# Reading a nanobody interface on a MarR-family regulator

The target is a MarR-family DNA-binding transcriptional regulator from Agreia; the sequence may cover just one domain.

Target sequence: MTENWLTPAEAGLWRQWVDVQWKLERRLGEQLRPFGLTHGEYAILSILEANGPTGCRMTRLGELTQNPKTRLTQQVRRLEQAHLVSRAAVEEDARGVRVVLTDEGRRVLAAAAPGHSHVVRELVVGHIGEEDARVFARVLRDIENRLDAQGQAAGS

Starting nanobody: QVQLVESGGGLVQTGDSLRLSCAASGRTSKLYEMGWFRQAPGKERELVAAIDGIFPFTYYADFAKGRFTISRDNAKNMLYLRMSSLKPEDTAVYYCAATREAIVFREEEEFQYWGQGTQVTVSS

Backbone model:
């Protein structure tokens, strides 16, 4: 059996990645809590804003968020209960559902966005020098490319 | 894989407004970012503005801030650039550009797909 597949350096980097991700998610959640949003819910509102006033189909929203359908359905349901989004049937496709930002959803997003951006800048990207940012971008791109290739091989 | 076609260029007067359009076709569903570049005679191509494919993030060169607005219509696969308060120094060929790969710096080399360009000429 293989008890340790990572080298000590690889294990250290992976653990650091996981720790940073969890700490960052907590801080983002804390900043969003006064607005009644989780980080995932904020992301959904942000994506809906980018898709314009007619909103976004549930299937497209799932693709854009990389969320499993069941989690997305739960998130949209909670946002709907808070009156931040609404659902509409797609006339040409009886099983199709369109998710639309309400006026209240737009106001809440606009209120939360400056603080959200501030946290991201101060804790993650605002203090990275250009040289380090170029290295980081290359590493992230390589990881994304490997993830995308695995998805294609697994079943396209 | 992605084809980009610009339109809306032309001859205008200083102070005028103009809207450029870019029609995208092909495998557009996973475009990471789209943007506008411009190239004046004898100069290198430079970023004007860019817009994220998923989130409502926009980016502007300093000369464009306050005068130009980038927008997109995902349902129609269209990218727009509204230019106002045009100046003679805005005279250039304007190019629509897009990429399906991650970018961070919006350097010309990071964009995979390019239109043929549309001329904008601003007379005094």

The site is largely helical and has two parts. In one, the binder's CDR2 meets target Ser46, Ile47, Glu49, Ala50 and Leu64, while CDR1 reaches target Arg60. In the other, CDR3 lies along a target helix bearing Ala133, Arg134, Ala137 and Arg141. Numbering is sequential along each chain, without an antibody scheme.

No affinities were measured: all structures and outcomes here are computed predictions. Each step mutates the current lead, initially the starting nanobody, and is judged against it.

## CDR3 and the flanking loops

Step 1 pairs S29D with F105K, which likely disfavors complex formation. In the lead, binder Ser29 makes a backbone hydrogen bond to target Arg60, and binder Phe105 rests against target Ala133 and Arg134. The variant cannot be placed reliably. A lysine beside an arginine is a plausible liability, but the two mutations cannot be separated.

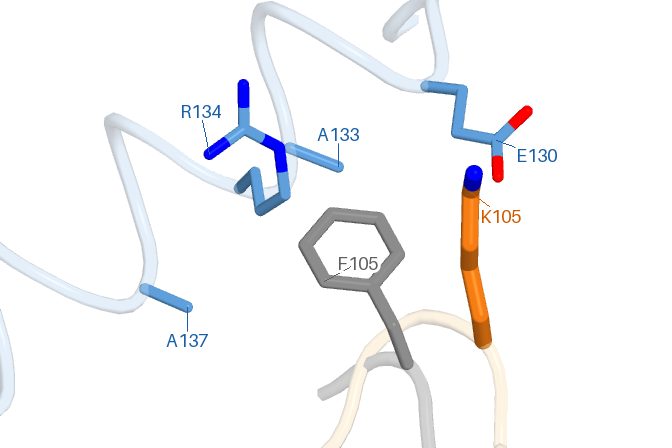
F105K near target Glu130, Ala133, Arg134 and Ala137, with the old side chain gray, the new one orange and target residues blue. These views use one predicted model apiece and draw its polar contacts as dashes; only those that persist from model to model count as bonds in the text.

In step 2, if the binder undergoes F105L, the complex is predicted to form less readily. Again the binding geometry is uncertain. Leucine keeps the hydrophobic character, so the patch at target Ala133 and Arg134 may need the breadth of a flat ring.

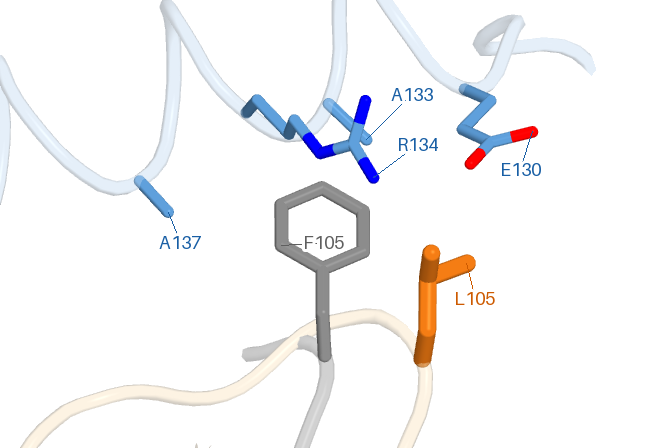
F105L near target Glu130, Ala133, Arg134 and Ala137.

Assuming the binder acquires F55P and F105M in step 3, the complex is expected to be far less stable. The rings that covered target Ser46 and Ile47 in one place, and Ala133 and Arg134 in the other, are both gone, and no dependable arrangement emerges. Proline may also strain the CDR2 backbone.

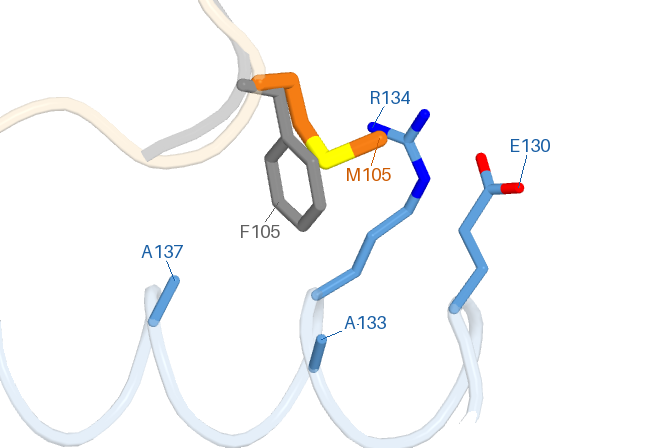
F105M near target Ala133 and Arg134, with the variant laid onto the earlier design's pose.

Step 4, Y32K, likely leaves complex formation about unchanged. Binder Tyr32 in CDR1 has no persistent partner here, whereas the lysine forms a salt bridge with target Glu144. The cost of stripping water from both charges may cancel their attraction.

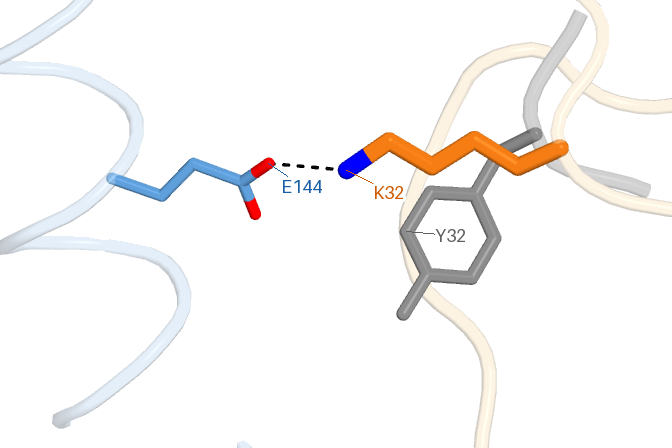
Y32K near target Glu144.

If the binder undergoes S29E and E107W in step 5, the complex is predicted to form much less readily. The positions involved hold a backbone hydrogen bond to target Arg60 and a salt bridge to target Arg134, respectively. Tryptophan cannot replace that charge pair, a possible cause, though the variant's placement is too uncertain to tell.

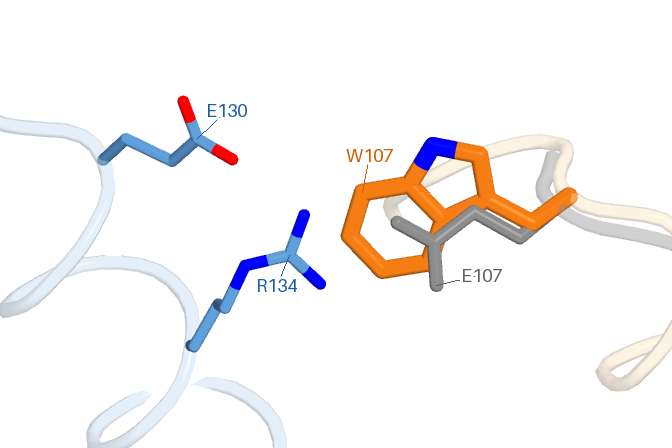
E107W near target Glu130 and Arg134, with the variant laid onto the earlier design's pose.

Step 6 takes F105M alone, and the modelled complex is less stable. Methionine still lies against target Arg134 but trades Ala133 for Glu130, while binder Pro56 loses touch with target Glu49. As with leucine, a nonaromatic chain seems a poor substitute for the ring. The milder loss suggests that F55P added to the damage in step 3. The starting nanobody remains the lead.

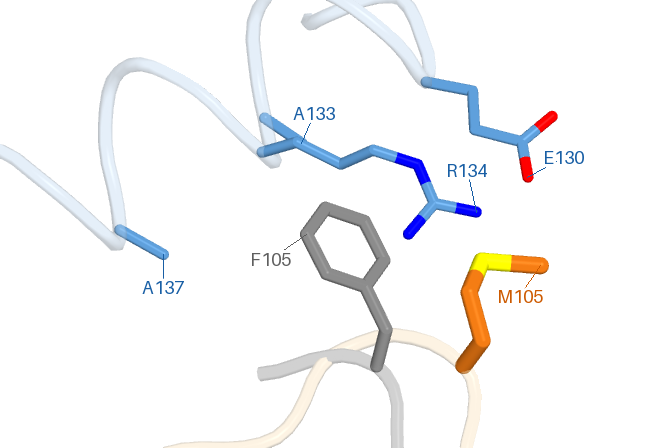
F105M near target Glu130, Ala133, Arg134 and Ala137.

## CDR2 and neighboring CDR1

Step 7 combines G53F and I54V, which likely favors complex formation. Binder Gly53 had no lasting contact; Phe53 makes a backbone hydrogen bond to target Asn51. Binder Val54 gives up isoleucine's contact with target Leu64, keeps Ile47 and adds a backbone hydrogen bond to Ser46.

Elsewhere, binder framework Arg72 hydrogen-bonds to the backbone of target Ala50, and binder Glu101 pairs with target Arg141. These scattered gains suggest a better-seated binder, though neither mutation can claim the credit alone. This variant becomes the current lead.

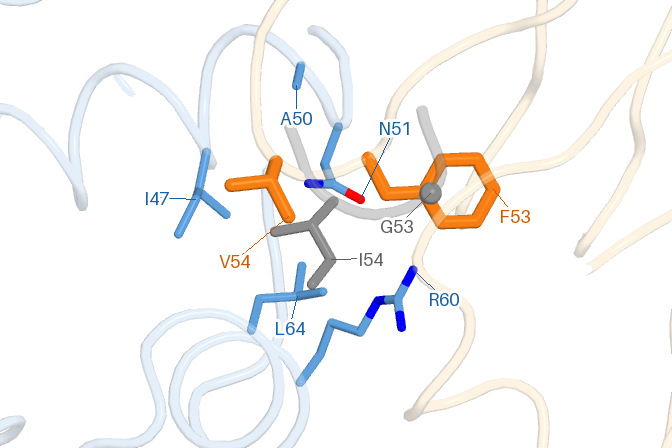
G53F and I54V near target Ile47, Ala50, Asn51, Arg60 and Leu64.

In step 8, if the binder undergoes F55G, the complex is expected to form far less readily. Binder Phe55 now only grazes target Ser46 and Ala50, yet without it the binder has no well-defined placement. Such light contact does not explain the loss; the ring may support the loop's shape, which glycine would loosen.

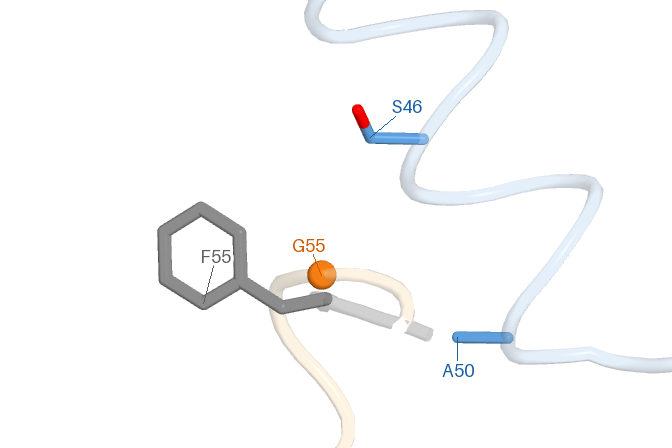
F55G near target Ser46 and Ala50.

Assuming the binder acquires Y32K and F53W in step 9, the complex is predicted to be about as stable as before. In this lead, binder Tyr32 touches target Leu64 and hydrogen-bonds to Gln66; lysine exchanges both for a salt bridge to target Glu144. Binder Trp53 loses the bond to target Asn51 and finds no regular partner.

The binder shifts, bringing its Arg72 against target Ala50 and drawing its Pro56 away from target Glu49. Gains and losses apparently balance, and the lead is unchanged.

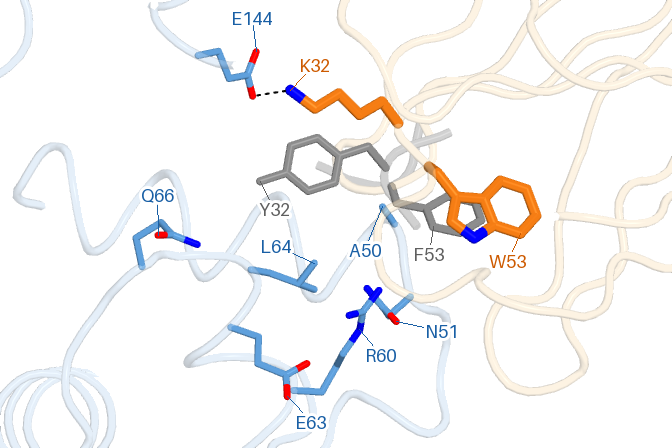
Y32K and F53W near target Asn51, Leu64, Gln66 and Glu144.

Step 10, L31F with F53L, likely disfavors complex formation. Binder residue 31 only brushes target Arg60 and Leu64, before and after. Binder Leu53 lacks the backbone bond to target Asn51 and makes only faint contacts around it. Binder Glu110 gains a salt bridge to target Arg141, which apparently cannot compensate for a looser CDR2.

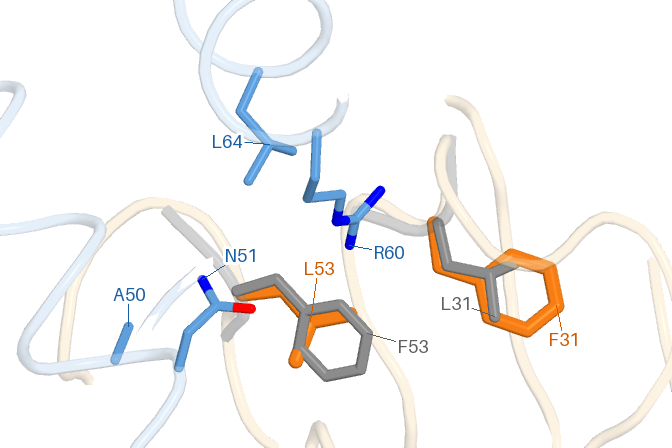
L31F and F53L near target Ala50, Asn51, Arg60 and Leu64.

If the binder undergoes T28Y in step 11, the complex is predicted to form about as readily. The backbone hydrogen bond from binder Thr28 to target Arg60 disappears, and tyrosine engages nothing consistently. That bond seems dispensable on its own, and the lead keeps threonine.

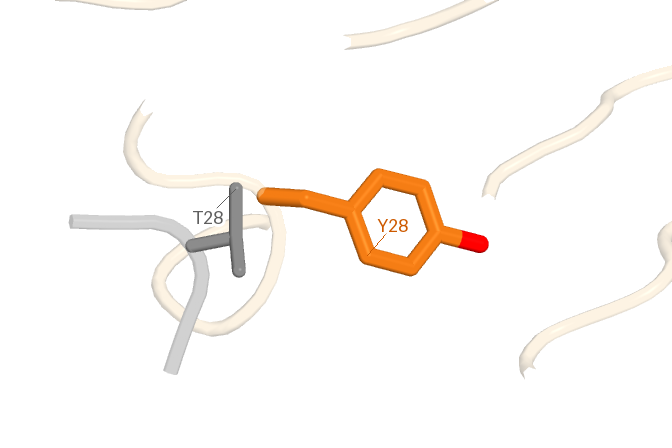
T28Y, with no target residue close enough to be drawn.

## The arginine-bearing helix and the CDR2 turn

Assuming the binder acquires E101Y in step 12, the complex is expected to be more stable. Binder Glu101 lay against target Arg141 and formed a salt bridge with it. Tyrosine gives up the charge pair but lies across target Arg141 and Glu144 and hydrogen-bonds to Asp148, while binder Pro56 loses contact with target Ser46.

A neutral ring with a polar tip plausibly suits this mixed-charge surface better than a carboxylate near two acidic residues. The mutation joins the current lead.

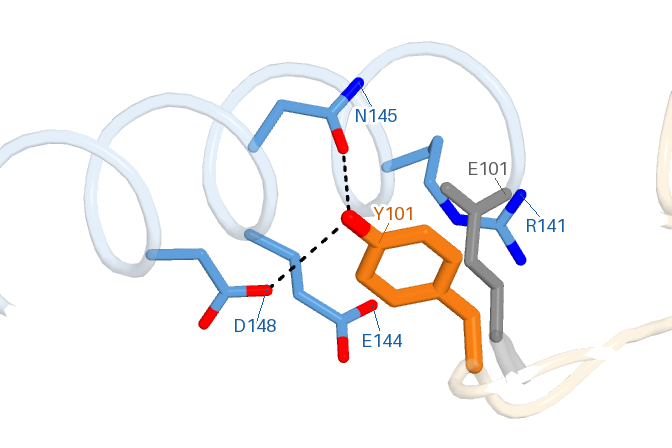
E101Y near target Arg141, Glu144, Asn145 and Asp148.

Step 13, F53M with A102E, likely disfavors complex formation strongly. Both positions supply backbone hydrogen bonds in the lead, binder Phe53 to target Asn51 and binder Ala102 to target Arg141. The variant's geometry is unresolved. Glutamate might crowd a close backbone approach despite its complementary charge, but the lost ring could matter too.

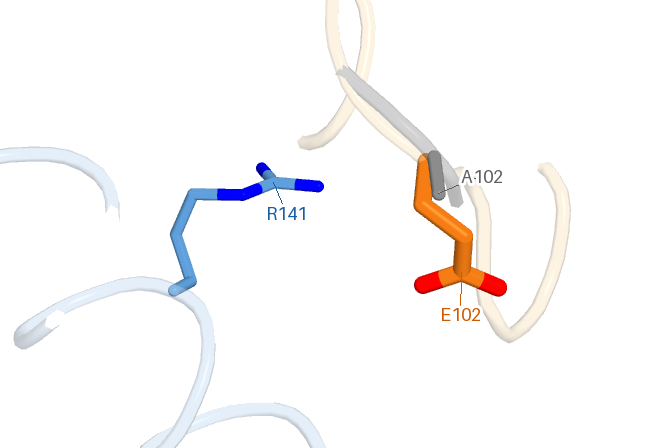
A102E near target Arg141, with the variant laid onto the earlier design's pose.

In step 14, if the binder undergoes V54I, F105E and E107W, the complex is predicted to form much less readily. No trustworthy placement remains. Restoring isoleucine alters the residue whose backbone bonds to target Ser46, while the other mutations remove both the ring and the original salt bridge at target Arg134. Given the earlier losses at binder position 105, that change is a reasonable suspect.

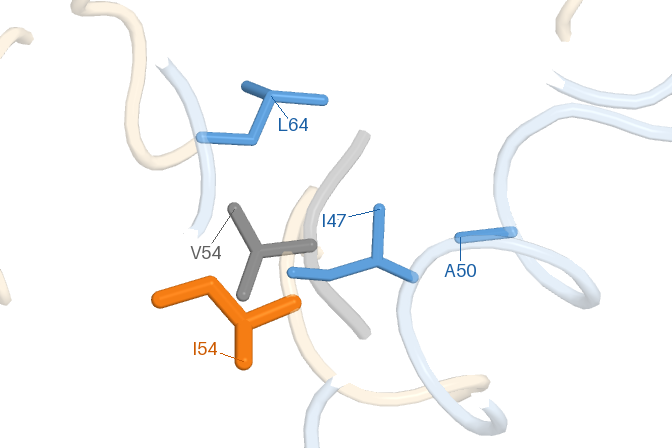
V54I near target Ile47, Ala50 and Leu64.

Assuming the binder acquires F57G in step 15, the modelled complex is more stable. Neither side chain nor backbone at this CDR2 position holds a steady contact before or after, so contacts offer no explanation. Glycine may let the loop turn more comfortably. It is carried into the current lead.

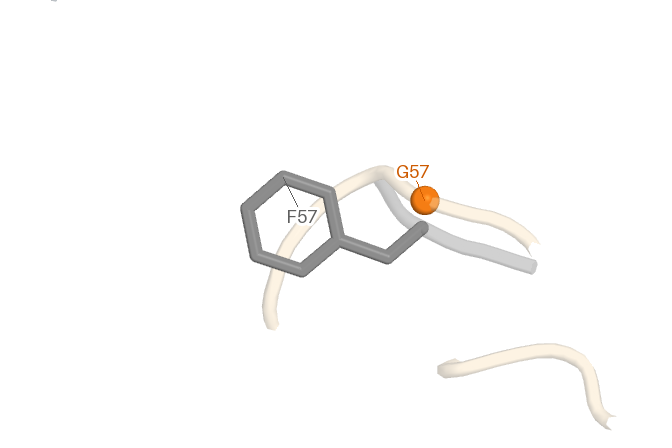
F57G, with no target residue close enough to be drawn.

Step 16, V104Y with F105L, likely disfavors complex formation. Binder Val104 touched target Ala137; tyrosine covers both Ala133 and Ala137. Binder Leu105 keeps target Arg134 but lets go of Ala133. The same target residues are covered overall, so an adjacent ring apparently does not substitute for Phe105.

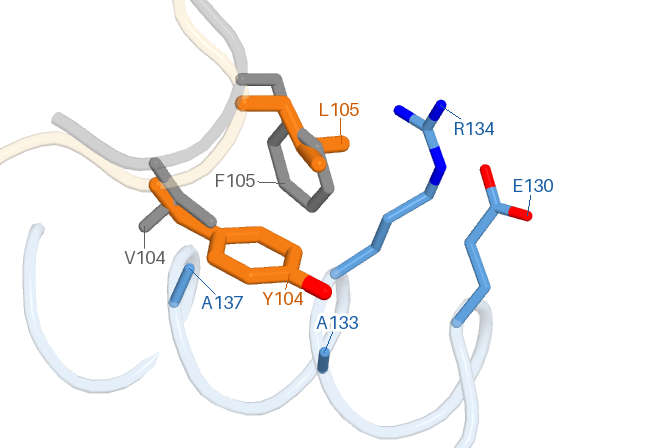
V104Y and F105L near target Glu130, Ala133, Arg134 and Ala137.

## CDR1 and CDR2 around target Glu63 and Ser46

If the binder undergoes S29Y, F53L and F55L in step 17, the complex is expected to form far less readily. Binder Tyr29 retains the backbone bond to target Arg60 but now leans against Glu63 instead. Binder Leu53 abandons target Asn51 for a backbone bond to Arg60, and binder Leu55 settles against target Ser46.

Binder Val54 gains contact with target Leu64 but loses its bond to Ser46. The hydrogen bonds from binder Thr28 to target Arg60 and binder Tyr32 to target Gln66 also vanish. The new contacts seem poor compensation for this disrupted network.

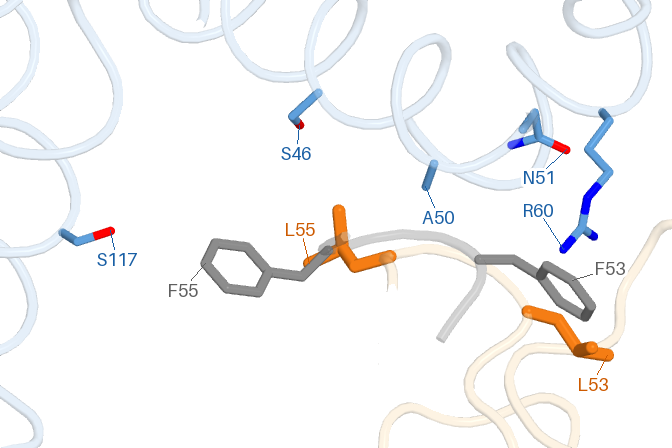
F53L and F55L near target Ser46, Ala50, Asn51, Arg60 and Ser117.

Assuming the binder acquires K30R, Y32K and F55Y in step 18, the complex is predicted to be more stable. Binder Lys30 already lay against target Glu63, and arginine adds a salt bridge. Binder Lys32 replaces tyrosine's contacts at target Leu64 and Gln66 with only glancing ones there and at Glu144. Binder Tyr55 keeps a ring, and its new hydroxyl allows a hydrogen bond to target Ser117.

Y32K was neutral in an earlier lead, which points toward the other two mutations without isolating either. All three are kept.

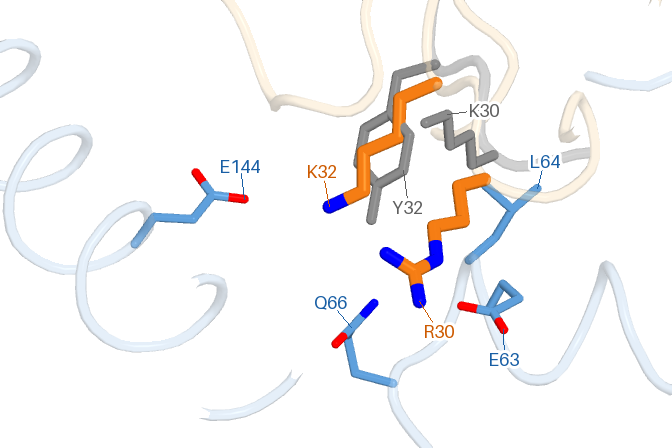
K30R and Y32K near target Glu63, Leu64, Gln66 and Glu144.

## The whole interface

The best design overall carries K30R, Y32K, G53F, I54V, F55Y, F57G and E101Y. It is predicted to bind far better than the start, with a confidently modelled interface.

Final nanobody: QVQLVESGGGLVQTGDSLRLSCAASGRTSRLKEMGWFRQAPGKERELVAAIDFVYPGTYYADFAKGRFTISRDNAKNMLYLRMSSLKPEDTAVYYCAATRYAIVFREEEEFQYWGQGTQVTVSS

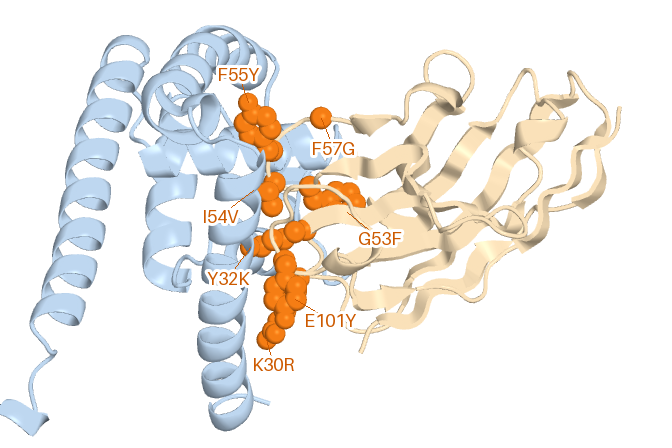
The final complex, with the target pale blue, the binder pale orange and side chains that differ from the start as orange spheres.

On the CDR3 side, the predictions favor phenylalanine at binder position 105 against target Ala133 and Arg134, and tyrosine at 101 across target Arg141 and Glu144, now hydrogen-bonded to Asn145. Around them, binder Ala102 bonds through its backbone to target Arg141, Val104 covers target Ala137, and Glu107 and Arg100 pair with target Arg134 and Asp148, respectively.

On the other side, they favor aromatic residues at binder positions 53 and 55, with valine between them and glycine at 57. Binder Pro56 lies against target Ser46, Glu49 and Ala50, while framework Arg72 and Asn74 bond to the target backbone around Asn51. CDR1 offers backbone hydrogen bonds to target Arg60 and an arginine at position 30 for target Glu63. Binder positions 28 and 32 appear more tolerant.

The predictions argue most directly against leucine or methionine at binder position 105 and glycine at 55. Nonaromatic replacements for Phe53, substitutions of Ser29, glutamate at 102 and tryptophan at 107 also merit caution, although each was tried only alongside other mutations.